The surface our binder covers is a patch of beta strands and flanking loops on proteasome assembly chaperone 4, with hydrophobic and polar side chains lying side by side.

Here is the target: MERPAAAGGGDVSLHNFSARLWEQLVHFHVMRLTDSLFLWVGATPHLRNLAVAMCTRYDSIPLSTALLGDTSDTMSTGLAQRLARKTSKQVFVSYNLPNTSSSFELLVESRIKEEMQAFPEKF

And here is our starting nanobody: QWQLVESGGGLVQAGGSLRLSCTASGFILEGYINGWYRQTAGNEREWVAFILSEVLTVYADSVKGRFTISRDNAKNTVYLQMNSLKPEDTAVYYCAAYSLISFSTSWGQGTPVTVSS

This is the structural model for those sequences.
Amino acid sequence: MERPAAAGGGDVSLHNFSARLWEQLVHFHVMRLTDSLFLWVGATPHLRNLAVAMCTRYDSIPLSTALLGDTSDTMSTGLAQRLARKTSKQVFVSYNLPNTSSSFELLVESRIKEEMQAFPEKF
Amino acid sequence: QWQLVESGGGLVQAGGSLRLSCTASGFILEGYINGWYRQTAGNEREWVAFILSEVLTVYADSVKGRFTISRDNAKNTVYLQMNSLKPEDTAVYYCAAYSLISFSTSWGQGTPVTVSS
């Protein structure tokens, strides 16, 4: 028995975009699964940092933890937590831009939110 | 030159197991999203599994619990362990490496798997 009209949107969706934020070209990869979202942000092809966050029934603040990376990477955990709250999904974030300022990190997050507004079905 | 080479396909009885391998030359698999797809005659390639990191793997519903993707970075090789095989798993299996930067996908030539009843 075939699944009705599940092509393209059923098991996995890949969405990619780029933006120049100040003087930095930043690449974004979004992989959407049924109840999970993976977001990679970077300039070079590394996957050094990884964090996961999800909401629980017991707490409106999502639980988050770092799975890969060092203690200097707070962006992956913070972004995962904020996106898990926004989407009510389990969210994995890999942030791979080293030593970015708080102001730059706000630009990155703003660009992600813009894309979520423009293409909500990709998230 | 950049290439992906699959191996490990063949003929197996239903309920059996196979392990597919895909070795990259010319580039480092760890810098890519690595996966497996499969294709039957007359159909589009169907996604099977992705490995995003050593701690993050994802699977199509049709293979969940039976197939396991893994990667050995020292050997620059990604694997697909296929257990409890069914005739419906008969296909040509393709290794894929998806670039995080360029949106392009590199494919191997495929390795055929036949599962007899």

Every structure and binding effect I describe comes from computation, not measurement. Numbering runs sequentially along each chain, without an antibody scheme, and residues are the binder's unless I assign them to the target.

We begin with G31D in CDR1, which greatly enhances predicted binding. Glycine only grazes target P45, whereas aspartate rests against it, and E54 gains contact with target L68. Having a side chain here probably fills out the interface edge. We keep this mutation.

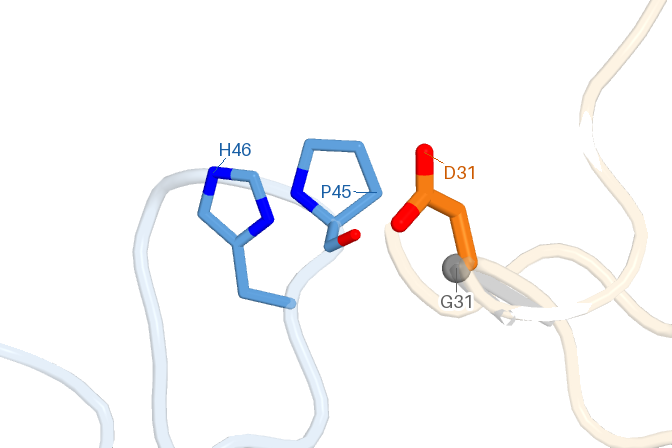
G31D beside target P45 and H46, with the old side chain gray, the new one orange and target residues blue. Only one of the repeated predictions is pictured each time, with dashes for its possible hydrogen bonds; the text goes by what most predictions agree on, which may be fewer bonds.

For the mutant carrying V58A+F103N, predicted association is strongly disfavored relative to the best design so far. V58 in CDR2 ordinarily meets target L33, and F103 in CDR3 meets target N16, F17 and H27. Both shrink, but no reliable bound structure emerges to show which matters.

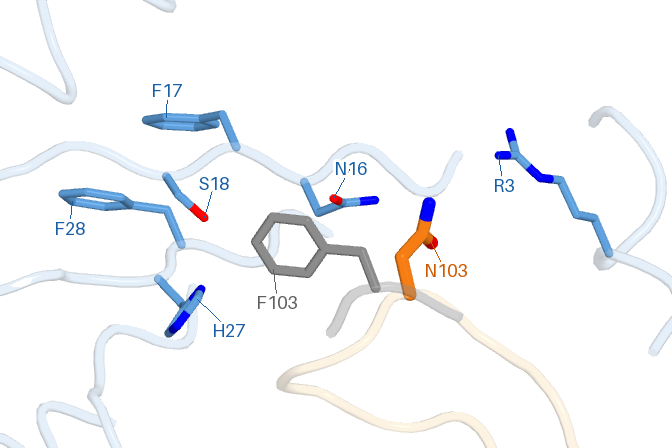
F103N near target N16, F17 and H27.

Against the best design so far, Y98T+F103L loses heavily on predicted affinity. Y98 in CDR3 hydrogen-bonds to target N16 and lies against target H29. Threonine may be too short for that, though F103 changes too and the mutant cannot be placed with confidence.

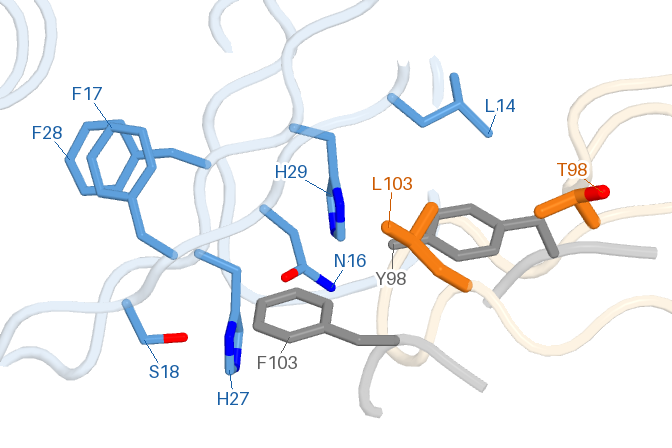
Y98T+F103L with target N16, F17, H27 and H29.

V58S+F103L is a large loss for modelled binding. A small polar serine seems a poor partner for target L33, but the binding position is again uncertain, and the two mutations' effects cannot be separated.

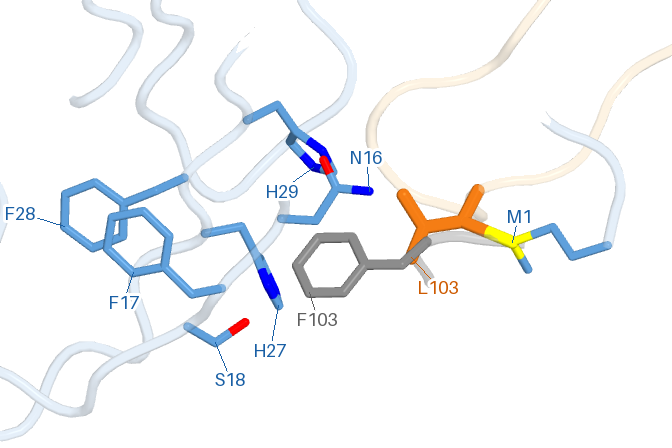
F103L beside target N16, F17 and H27.

With D31T+I33L, predicted association seems to deteriorate. Threonine still touches target P45, while residue 33 trades target H29 and M31 for target F38, and F103 leaves target H27. Leucine's different branching may fit less well, or the lost charge may matter.

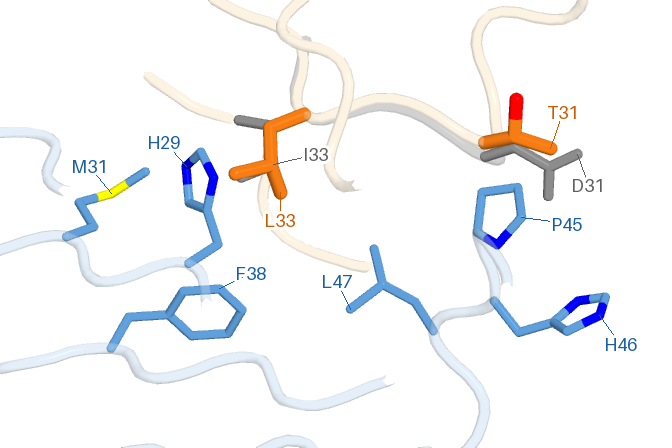
D31T+I33L among target H29, M31, F38 and P45.

Now we examine D31V+L100W, and computed binding is sharply diminished. In CDR3, tryptophan keeps leucine's contacts with target H29, W40 and L47 and adds target F38. But valine hardly reaches target P45, E54 loses target L68, and F103 loses target H27. A local gain can evidently accompany losses elsewhere.

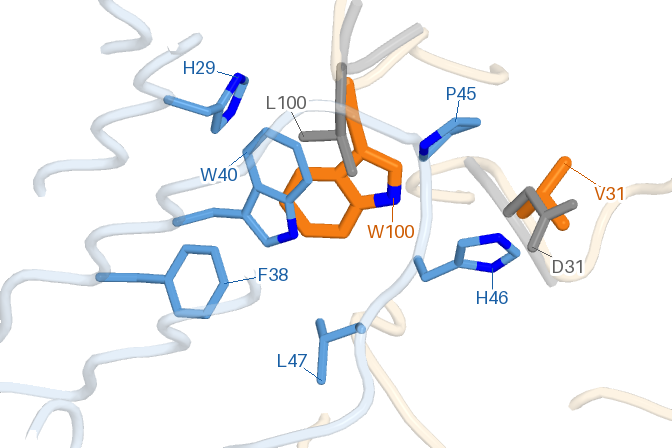
D31V+L100W with target H29, F38, W40 and P45.

For the binder carrying S53M+L100W, modelled association is heavily disfavored. S53 in CDR2 only skims target L50 and L68, and the mutant has no trustworthy placement. L100W again appears in a mutant that fares badly, so I suspect its bulk, although neither mutant isolates it.

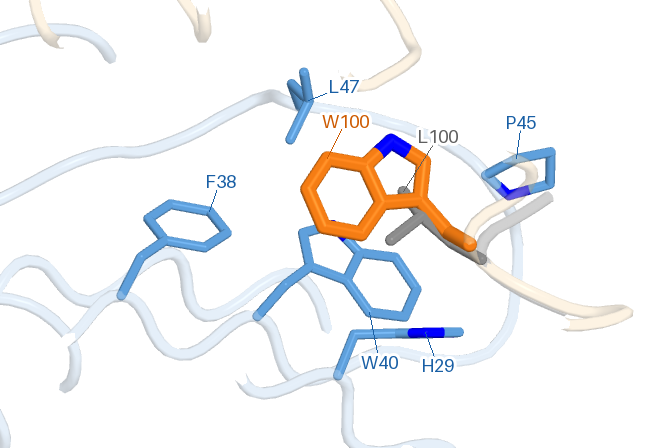
L100W near target H29, F38, W40 and L47.

The L56S+I101S mutant loses by a wide margin on predicted affinity. L56 normally nestles among target F38, L50 and F92, and I101 against target H27, T44 and P45. Two serines presumably strip away too much hydrophobic surface, and no convincing complex emerges.

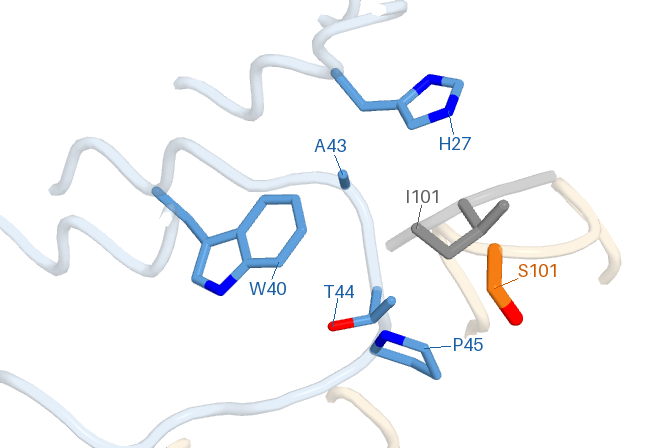
I101S, laid onto the earlier design's pose, near target H27, T44 and P45.

E30H is a loss for predicted binding. Glutamate and histidine alike merely brush target L47 from CDR1, so the contacts don't explain it. We still carry only G31D.

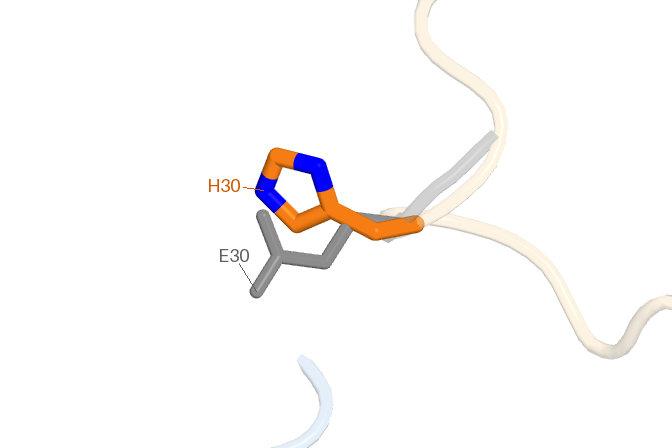
E30H, with no target residue close enough to draw.

With L52I+Y98H, modelled association seems to improve. Isoleucine keeps leucine's contacts with target M31 and F38, while residue 98 moves from target N16 and H29 to target L14. The binder shifts: D31 hydrogen-bonds to target H46, L100 makes a backbone hydrogen bond to target N16, and I33 reaches target F38. These gains may outweigh what F50, I101 and F103 lose with target L14, T44 and F17, respectively. We carry both mutations forward, with shared credit.

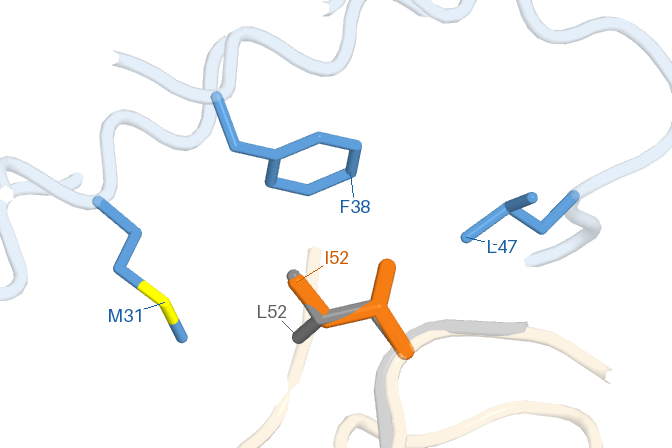
L52I beside target M31, F38 and L47.

Next consider L56P+F103Q, which greatly diminishes expected binding. Proline takes away the leucine that meets target F38, L50 and F92, and could distort CDR2. F103 by now rests only on target N16. That points toward the proline, though we lack a dependable structure.

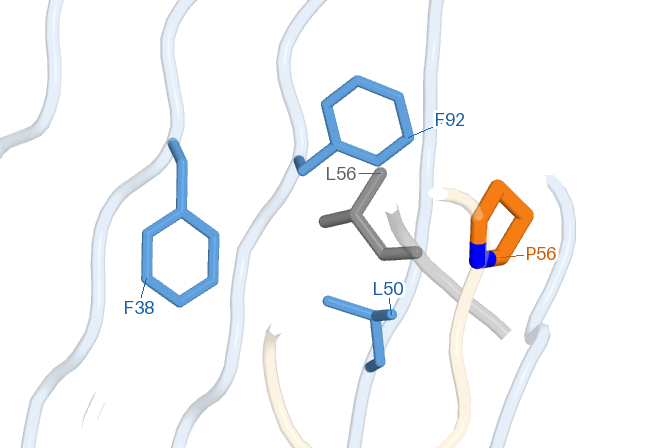
L56P, laid onto the earlier design's pose, with target F38, L50 and F92.

For S53F, predicted association is disfavored relative to the best design so far. Serine scarcely meets target L47, L50 and L68; phenylalanine presses against them, plus target F38 and S94. Yet the binder moves, breaking D31's hydrogen bond to target H46 and parting L56 from target F38 and L100 from target P45. The ring apparently makes room at its neighbors' expense.

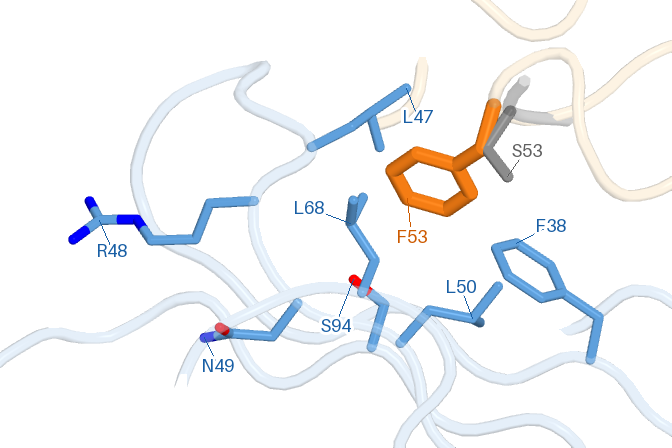
S53F among target F38, L47, L50, L68 and S94.

Against the best design so far, L100Y+F103S wins on predicted affinity. Tyrosine preserves the backbone hydrogen bond to target N16 and the contacts with target H29 and W40, exchanging target P45 for F38. Its ring plausibly suits these aromatic neighbors. Serine largely gives up phenylalanine's contact with target N16, so that ring looks dispensable here. We keep the pair.

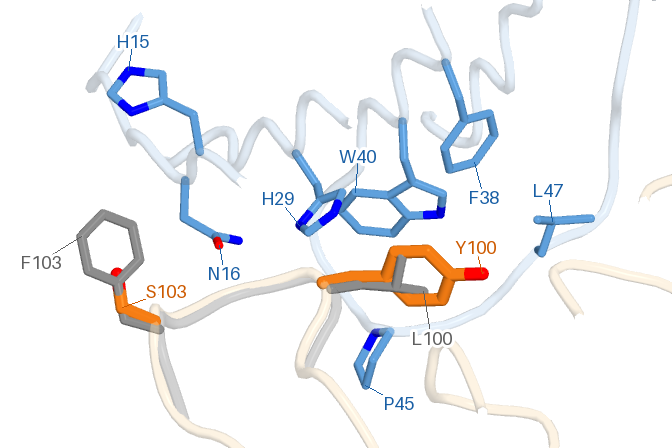
L100Y+F103S with target N16, H29, F38 and W40.

L56Y+V58F is a major loss for computed binding. Residue 56 abandons target F38 and L50 for target L67, keeping target F92. Residue 58 keeps target L33 but swaps target A7 for F92. The binder shifts and V55 loses target L68, although F50 gains target L33. Two rings may overcrowd this patch.

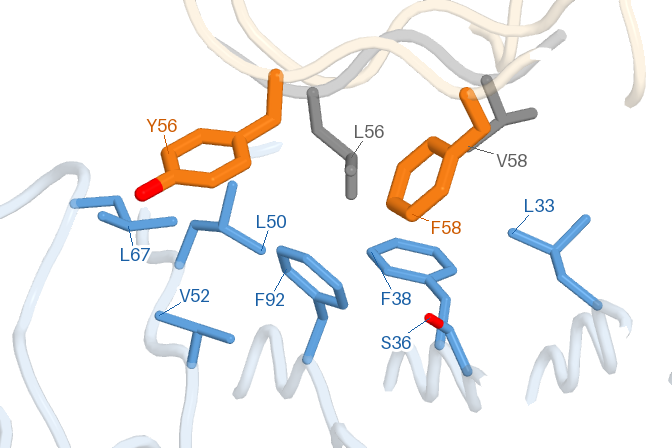
L56Y+V58F near target L33, F38, L50, L67 and F92.

With I33H+E54I, predicted association seems to hold. Histidine retains contact with target H29 and M31 and hydrogen-bonds to the former, but loses target F38. Residue 54 goes from grazing target P4 to having no stable partner. Elsewhere, V55 gains target L67 and I101 a backbone hydrogen bond to target H27, while I52 loses target M31. The trades appear to cancel, and neither mutation is kept.

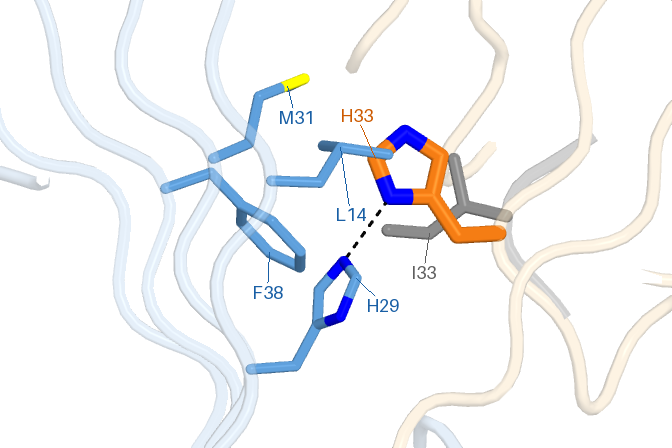
I33H beside target H29, M31 and F38.

Here we examine H98W+Y100Q, and modelled binding is greatly diminished. Tryptophan keeps target L14 and reaches target H29, hydrogen-bonding to it, while Y32 gains target P45. Glutamine retains the backbone hydrogen bond to target N16 and still touches target H29 and W40, but loses target F38. Removing the ring from that aromatic cluster may outweigh the gains, or tryptophan may be too bulky.

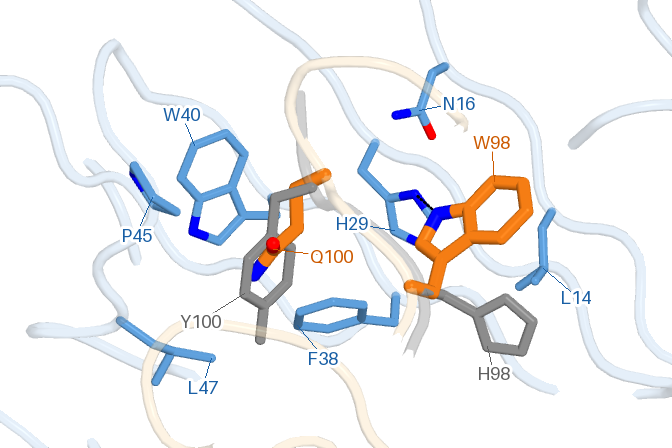
H98W+Y100Q with target L14, N16, H29, F38 and W40.

The best design overall therefore carries G31D+L52I+Y98H+L100Y+F103S, and is predicted to bind far better than the start, with a confidently modelled interface.

Here is its sequence: QWQLVESGGGLVQAGGSLRLSCTASGFILEDYINGWYRQTAGNEREWVAFIISEVLTVYADSVKGRFTISRDNAKNTVYLQMNSLKPEDTAVYYCAAHSYISSSTSWGQGTPVTVSS

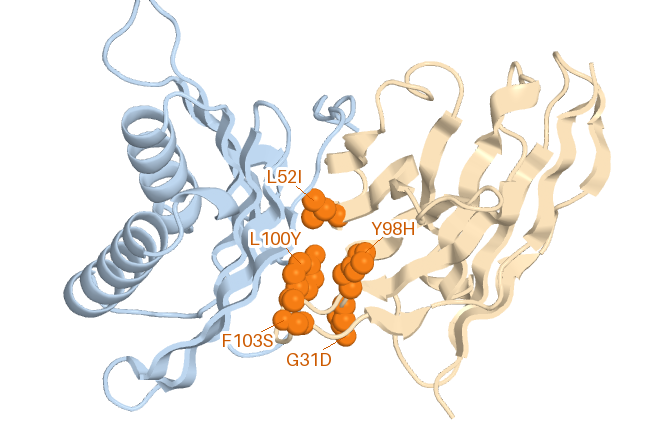
The whole complex, with the target pale blue, the binder pale orange and side chains that differ from the start as orange spheres.

So what does this target want? The predictions favor medium-sized aliphatic side chains over its hydrophobic strands: I33 and I52 on target M31 and F38, L56 among target F38, L50 and F92, and V58 on target L33. At the edge, they favor aspartate at 31, beside target P45 and H46. In CDR3, they favor H98 on target L14, Y100 among target H29, F38 and W40, and I101 on target H27 and W40, with backbone hydrogen bonds to target N16. In that setting, 103 can be small.

Mostly on the evidence of paired mutations, the predictions advise against serine at 56, 58 or 101, proline at 56, rings at both 56 and 58, bulk at 53, and tryptophan at 98 or 100. Extra contact seems a poor bargain when it displaces the rest of the interface.